The target is cytochrome c from Alphaproteobacteria.

Target sequence: MSDLMIATIQPRHVRLWIAAHSGNWAFSAYELGNLKGAFNRVSRAQPLVDGNSFADMNAAVTQQPFDALAQAIKQKDLSQFERSYADLTAACNSCHQALNRAVVVIKVPQTASVADQDFAPGAE

Starting minibinder sequence: SLDLDVDVEAMLAKYGFSPGEAAFMRELIKNARRAREDGDESAPAALRLAIAAFRFFVRRRRRRRNQ

Predicted structure:
Amino acid sequence: MSDLMIATIQPRHVRLWIAAHSGNWAFSAYELGNLKGAFNRVSRAQPLVDGNSFADMNAAVTQQPFDALAQAIKQKDLSQFERSYADLTAACNSCHQALNRAVVVIKVPQTASVADQDFAPGAE
Amino acid sequence: SLDLDVDVEAMLAKYGFSPGEAAFMRELIKNARRAREDGDESAPAALRLAIAAFRFFVRRRRRRRNQ
Repeated sequence: MSDLMIATIQPRHVRLWIAAHSGNWAFSAYELGNLKGAFNRVSRAQPLVDGNSFADMNAAVTQQPFDALAQAIKQKDLSQFERSYADLTAACNSCHQALNRAVVVIKVPQTASVADQDFAPGAE
Repeated sequence: SLDLDVDVEAMLAKYGFSPGEAAFMRELIKNARRAREDGDESAPAALRLAIAAFRFFVRRRRRRRNQ
């Protein structure tokens, strides 16, 4: 579980934040899709947690934040994005706490970068 | 009106949650109650997540019963 979160979900979570805060709404939409895909890959790799579907538990807490993020990106609305991103981050932590992994705390970045990618919209 | 002090066990039993779903809902509600009591800035988001998860499971159960 934790290796898949670190390798697939967490990189998409931080890159989504960077894209929106760089004003790159096209890449924000692209990364939102990648983040959803990462959750689906984890659900296929570990379909059961405590006898319940991981996909169902994941959908229960992330579906509404994902829908709100998609709307914020479509509207290019950073304020809505920030609220919806915080809700998604809280969903990560609520699931971690429910699965007795409260030591794993995901936060909304205050600053973030990826050294080898340019996130500027239409940047040279 | 509905709040975090509602009888959670009665609600979970009324809607026929599986043991795993009920355990998951109990942890979400416990987290939201703790965040509220601690004055944590995350408390409104934790409450929204608990409500959304509850509605998701209820909607899924109703669809299965209607099949």

All structures and outcomes here are computed predictions rather than measurements, and real binding may differ.

## Variant 1

What does L28->Y + F56->R do to the starting binder, whose L28 touches target V61 and whose F56 lies against target D56, A59 and A60?

Prediction: The pair is harmless but brings no gain, so the start remains the incumbent. The variant cannot be placed reliably on the target, leaving the tie unexplained.

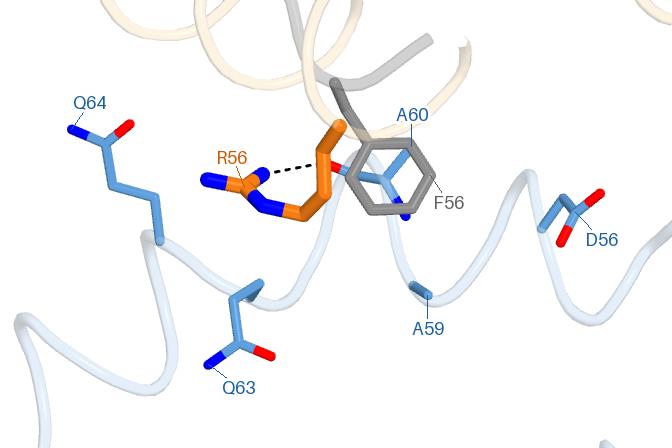
F56->R near target D56, A59 and A60, with the old side chain gray, the new one orange and target residues blue. These views use one predicted model apiece and draw its polar contacts as dashes; only those that persist from model to model count as bonds in the text.

## Variant 2

Binder N31 hydrogen-bonds to target Q97, and binder A52 touches target Q64. What follows from N31->H + A52->N?

Prediction: Binding is expected to stay about level, and the incumbent stands. H31 rests against Q97 without the hydrogen bond, the binder's new N52 only grazes the target, and binder L28 loses target V61.

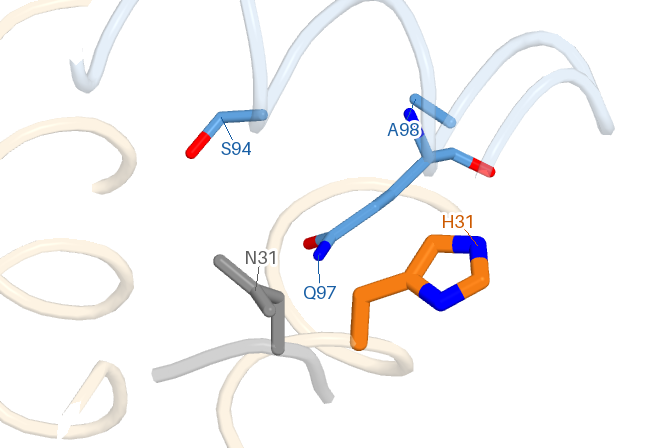
N31->H beside target S94, Q97 and A98.

## Variant 3

How does F24->W + E27->Y fare, given that both binder residues touch target A98, and F24 also meets target M57, V61 and C95?

Prediction: It is neither superior nor inferior by the score, and is not kept. The binder shifts: W24 meets target V49, N52, M57 and A98, Y27 meets target Q97 and A98, and both hydrogen-bond to the target backbone. These gains may offset the lost contacts.

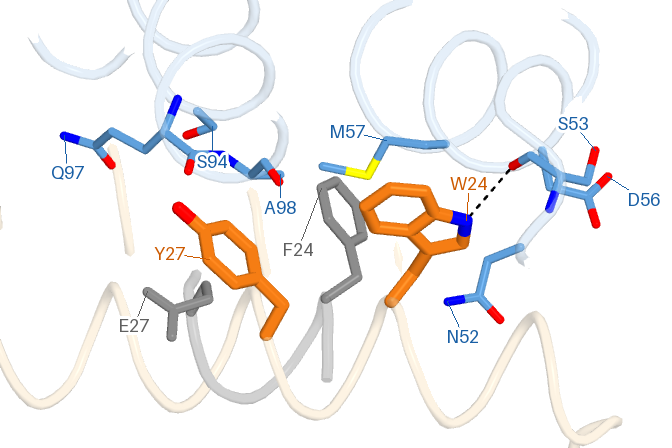
F24->W + E27->Y among target N52, S53, M57, Q97 and A98.

## Variant 4

Binder E21 grazes target N52, while binder A53 sits against target A60. What is the effect of E21->T + A53->W?

Prediction: The pair is predicted to weaken binding, and no reliable arrangement emerges. Tryptophan may be too bulky for the space alanine occupies.

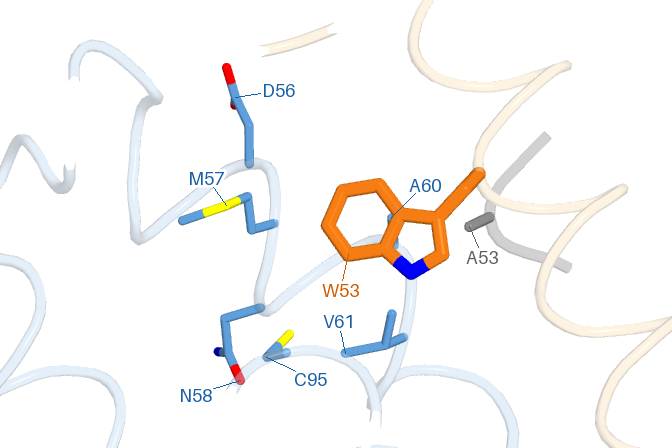
A53->W near target M57, A60 and V61.

## Variant 5

What about E21->N + N31->I + L49->I? In the incumbent, E21 grazes target N52, N31 hydrogen-bonds to target Q97, and L49 touches target V61, A90 and A91.

Prediction: This is expected to be a far stronger binder, and it becomes the incumbent. I31 lies against target Q97 and A98, I49 adds target S94 to leucine's contacts, and N21 brushes target D56. A better nonpolar fit is plausible, though no mutation can be credited alone.

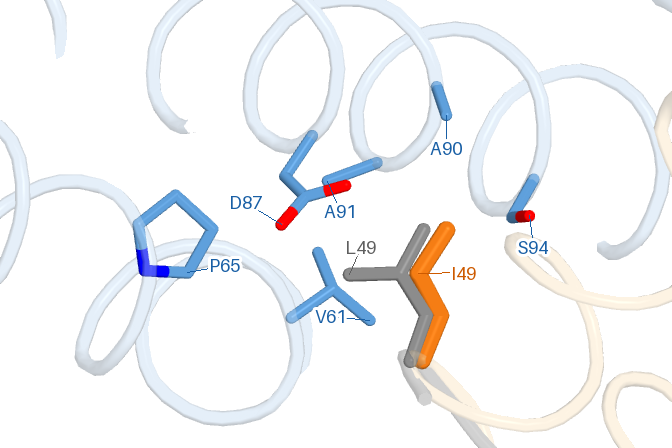
L49->I against target V61, A90, A91 and S94.

## Variant 6

Binder N21 and A45 skim target D56 and A90 respectively, and binder F56 covers target A59, A60 and Q63. Does N21->S + A45->S + F56->Y change anything?

Prediction: The mutations are harmless overall, without displacing the incumbent. S45 hydrogen-bonds to target D87 and Y56 covers target D56, A59 and A60, while S21 has no stable partner. Contacts lost with target S94 and C95 may cancel any gain.

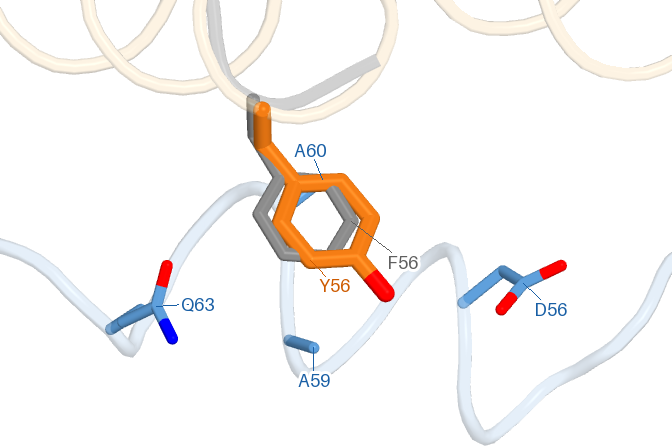
F56->Y beside target D56, A59, A60 and Q63.

## Variant 7

What happens with R48->K + I49->Y, where binder R48 forms a salt bridge with target D87 and binder I49 nestles among target V61, A90, A91 and S94?

Prediction: The variant is far inferior by the score and has no dependable placement. Tyrosine may overfill the isoleucine's site, although the shorter reach of lysine could also matter.

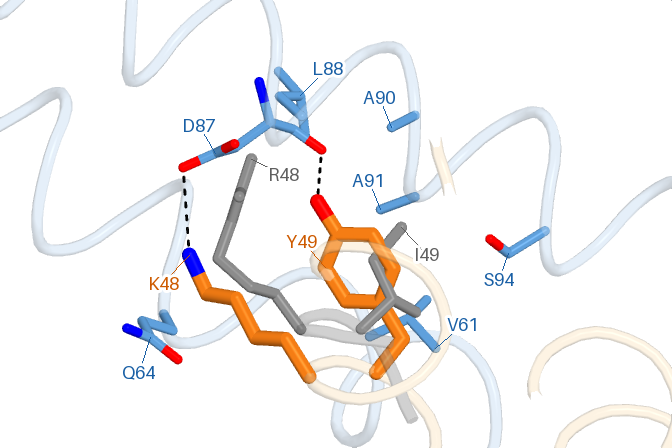
R48->K + I49->Y near target V61, D87, A90 and A91.

## Variant 8

Binder F57 touches target D56 and A60, and binder R60 pairs with the charge of D56. Where does F57->N + R60->K lead?

Prediction: A much weaker binder is expected, with its position on the target uncertain. Lysine retains the charge, so the loss may involve the phenyl ring or arginine's particular geometry.

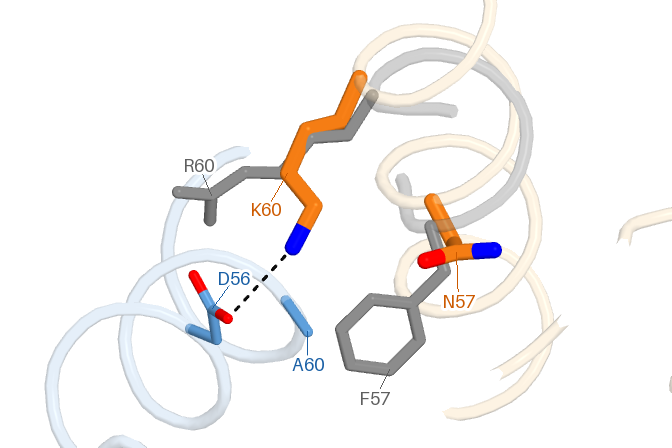
F57->N + R60->K beside target D56 and A60.

## Variant 9

How does I31->M + I49->L compare, when binder I31 touches target Q97 and A98, and binder I49 touches target V61, A90, A91 and S94?

Prediction: These conservative mutations are predicted to be very harmful. M31 trades A98 for S94, and L49 keeps only V61 and A91. Shape seems to matter beyond hydrophobicity at one or both positions.

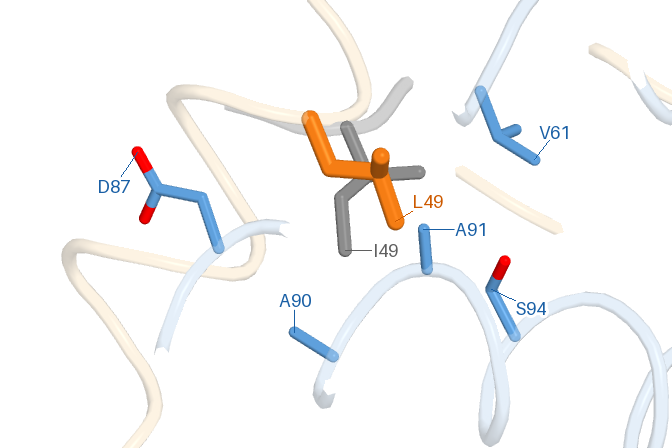
I49->L among target V61, A90, A91 and S94.

## Variant 10

What comes of F24->P + I49->L + R60->F? Binder F24 meets target M57, V61, C95 and A98, binder I49 fills the site around target A91, and binder R60 bridges to target D56.

Prediction: Binding is predicted to weaken greatly, and no trustworthy complex results. Proline may disrupt the binder's second helix, and phenylalanine cannot form a salt bridge.

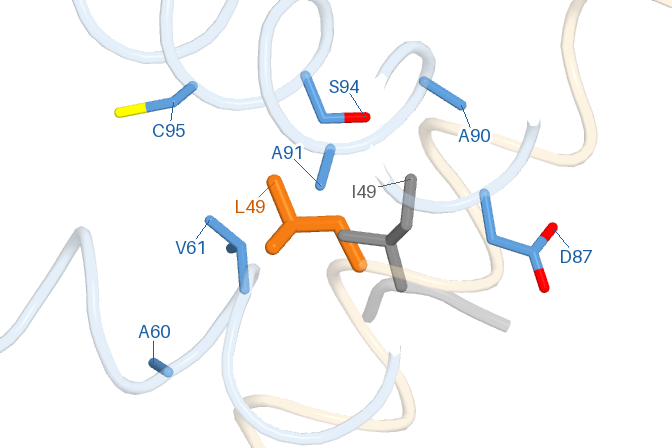
I49->L near target V61, A90 and A91, with the variant overlaid on the earlier design's pose.

## Variant 11

Binder A53 and F56 share target A60, with F56 also reaching target A59 and Q63. What does A53->M + F56->D do?

Prediction: It is far inferior by the score, with no clear docking position. Methionine may crowd A60, while aspartate removes a ring and could repel target D56.

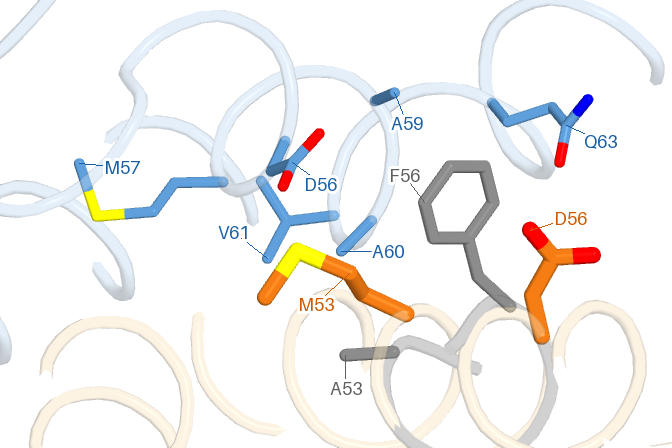
A53->M + F56->D near target D56, A59 and A60, with the variant overlaid on the earlier design's pose.

## Variant 12

Neither A46 nor I51 of the binder touches the target consistently. How does A46->Y + I51->T turn out?

Prediction: The pair is predicted to strengthen binding and gives the new incumbent. Y46 lies against target A90 and S94 and hydrogen-bonds to target Q97, while S94 exchanges binder L28 and I49 for I31. T51 stays out of contact, so tyrosine's added reach is the likelier cause.

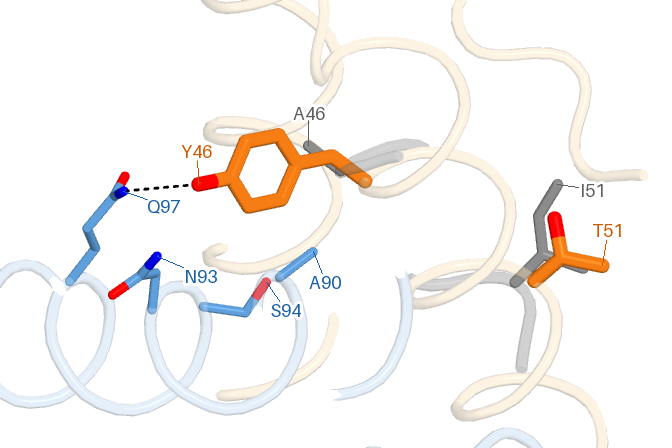
A46->Y + I51->T with target A90, N93, S94 and Q97.

## Variant 13

What results from E27->G + Y46->L + R48->Y? Binder E27 touches target A98, binder Y46 engages target A90, S94 and Q97, and binder R48 bridges to target D87.

Prediction: A weaker binder is expected. G27 and L46 make only glancing contact, and Y48 rests on target Q64 and D87. Losing the hydrogen bond and salt bridge probably outweighs the contacts gained elsewhere.

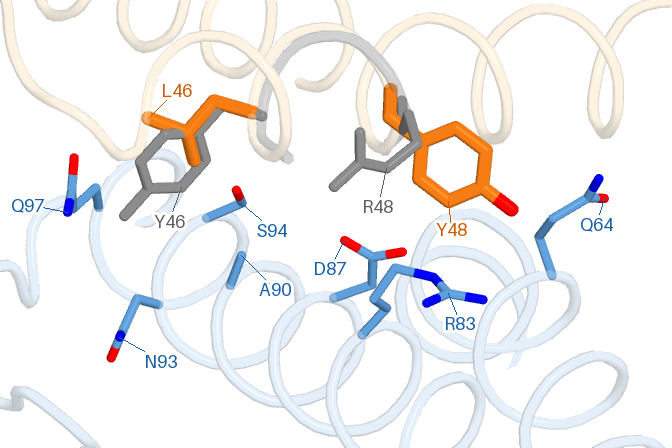
Y46->L + R48->Y near target Q64, D87, A90 and Q97.

## Variant 14

Binder Y46 hydrogen-bonds to target Q97, while binder R48 and R60 pair with target D87 and D56. What follows from Y46->V + R48->D + R60->H?

Prediction: The combination is predicted to be harmful. V46 scarcely reaches target S94, D48 puts a negative charge beside D87, and H60 has no lasting contact. Repulsion and lost polar pairings are likely contributors.

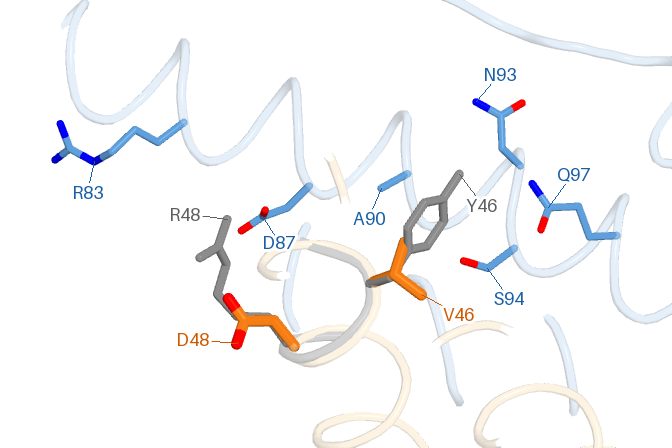
Y46->V + R48->D near target D87, S94 and Q97.

## Variant 15

What is the effect of L12->A + F56->Y, where binder L12 has no stable target contact and binder F56 covers target A59, A60 and Q63?

Prediction: The pair is predicted to be helpful, and this variant becomes the incumbent. Y56 keeps the same partners and A12 has none. Elsewhere, binder N21 gains hydrogen bonds to target N52 and D56, and the backbone of binder G20 gains one to N52. The benefit may be indirect, since contacts at the mutated sites do not explain it.

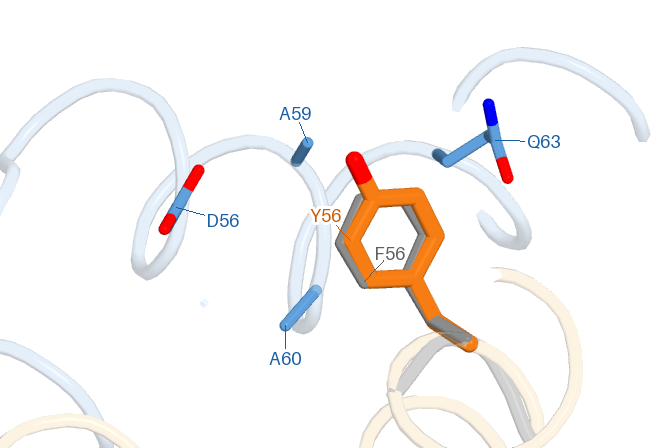
F56->Y against target A59, A60 and Q63.

## Variant 16

Binder I49 touches target V61, A90 and A91, and binder Y56 touches target A59, A60 and Q63. How does I49->A + Y56->M fare?

Prediction: It is expected to be a far weaker binder. M56 retains tyrosine's partners, but A49 hardly reaches the target and both hydrogen bonds to target N52 disappear. A gap left by isoleucine is a plausible cause.

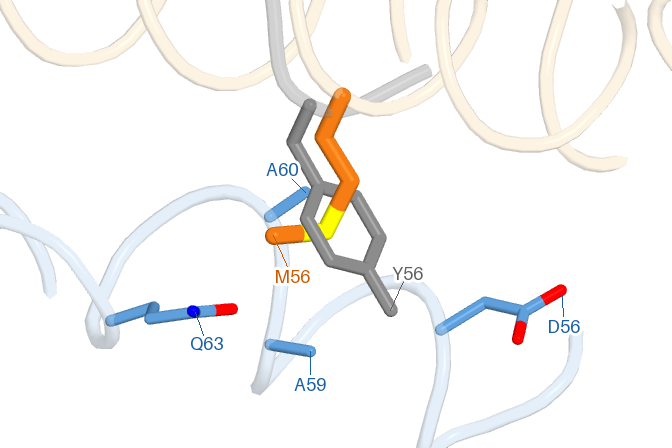
Y56->M beside target A59, A60 and Q63.

## Variant 17

What about F24->L + I31->L + A53->M? Binder F24 meets target M57, V61, C95 and A98, binder I31 meets target S94, Q97 and A98, and binder A53 shares a backbone hydrogen bond with target A60.

Prediction: The trio is predicted to weaken binding sharply. L24 keeps its partners and adds S94, but L31 loses A98 and M53 touches A60 without the hydrogen bond. Binder N21, L28 and Y46 also lose contacts, suggesting a disturbed fit.

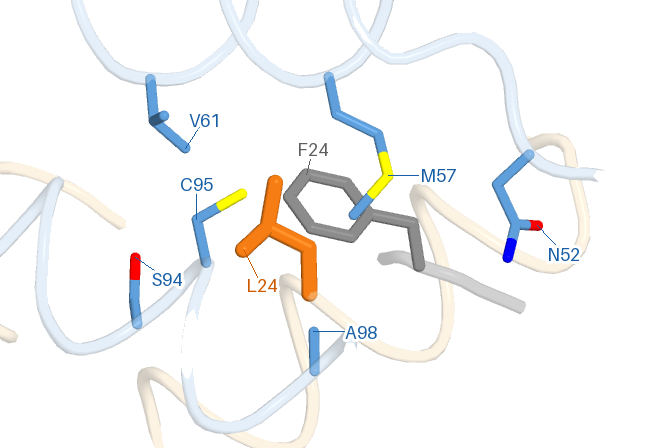
F24->L among target M57, V61, S94, C95 and A98.

## Variant 18

Binder A52 touches target Q64, and binder Y56 spans target A59, A60 and Q63. What does A52->W + Y56->K bring?

Prediction: The variant is inferior by the score. W52 reaches target Q64, P65 and D87, while K56 touches A60 and hydrogen-bonds to Q63. These contacts apparently fail to repay the loss of the tyrosine ring and the hydrogen bonds to target N52.

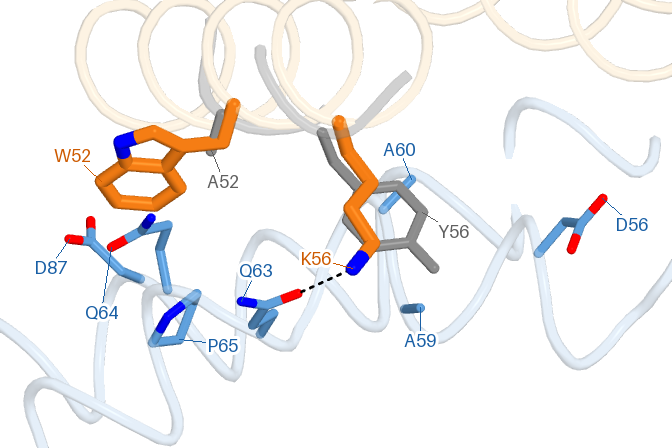
A52->W + Y56->K near target A60, Q63, Q64, P65 and D87.

## Which design comes out best?

Variant 15 is expected to be a far stronger binder than the start. It carries L12->A + E21->N + N31->I + A46->Y + L49->I + I51->T + F56->Y.

Final sequence: SLDLDVDVEAMAAKYGFSPGNAAFMRELIKIARRAREDGDESAPAYLRIATAAFRYFVRRRRRRRNQ

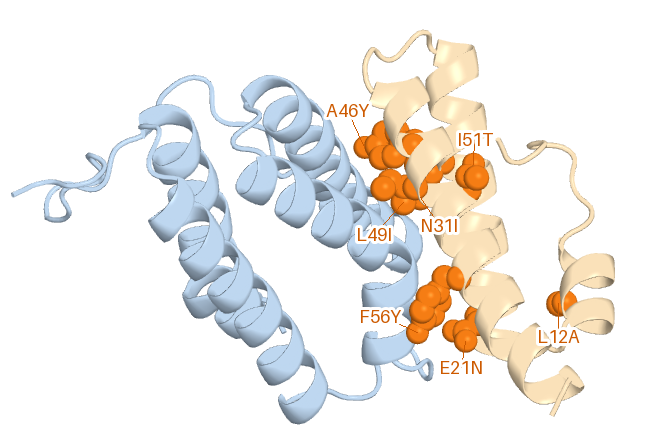
The final complex, with the target pale blue, the binder pale orange and side chains that differ from the start as orange spheres.

## What does this target want from a binder?

The predictions favor a closely fitted nonpolar center on the binder's second and third helices. Binder F24, L28 and I49 gather around target V61, and binder I31 covers target S94, Q97 and A98. Isoleucine at both 31 and 49 is the preferred combination. Around target A60, the favored binder residues are a small A53 and aromatic rings at 56 and 57.

Polar pairings surround this center: binder R48 and R60 with target D87 and D56, binder Y46 with target Q97, and binder N21 with target N52 and D56.

The predictions disfavor bulk at binder position 53, tyrosine or alanine at 49, proline at 24, acidic residues at 48 or 56, and smaller aliphatic replacements for Y46. Each of these comes from mutations made in combination, so the individual preferences remain inferences.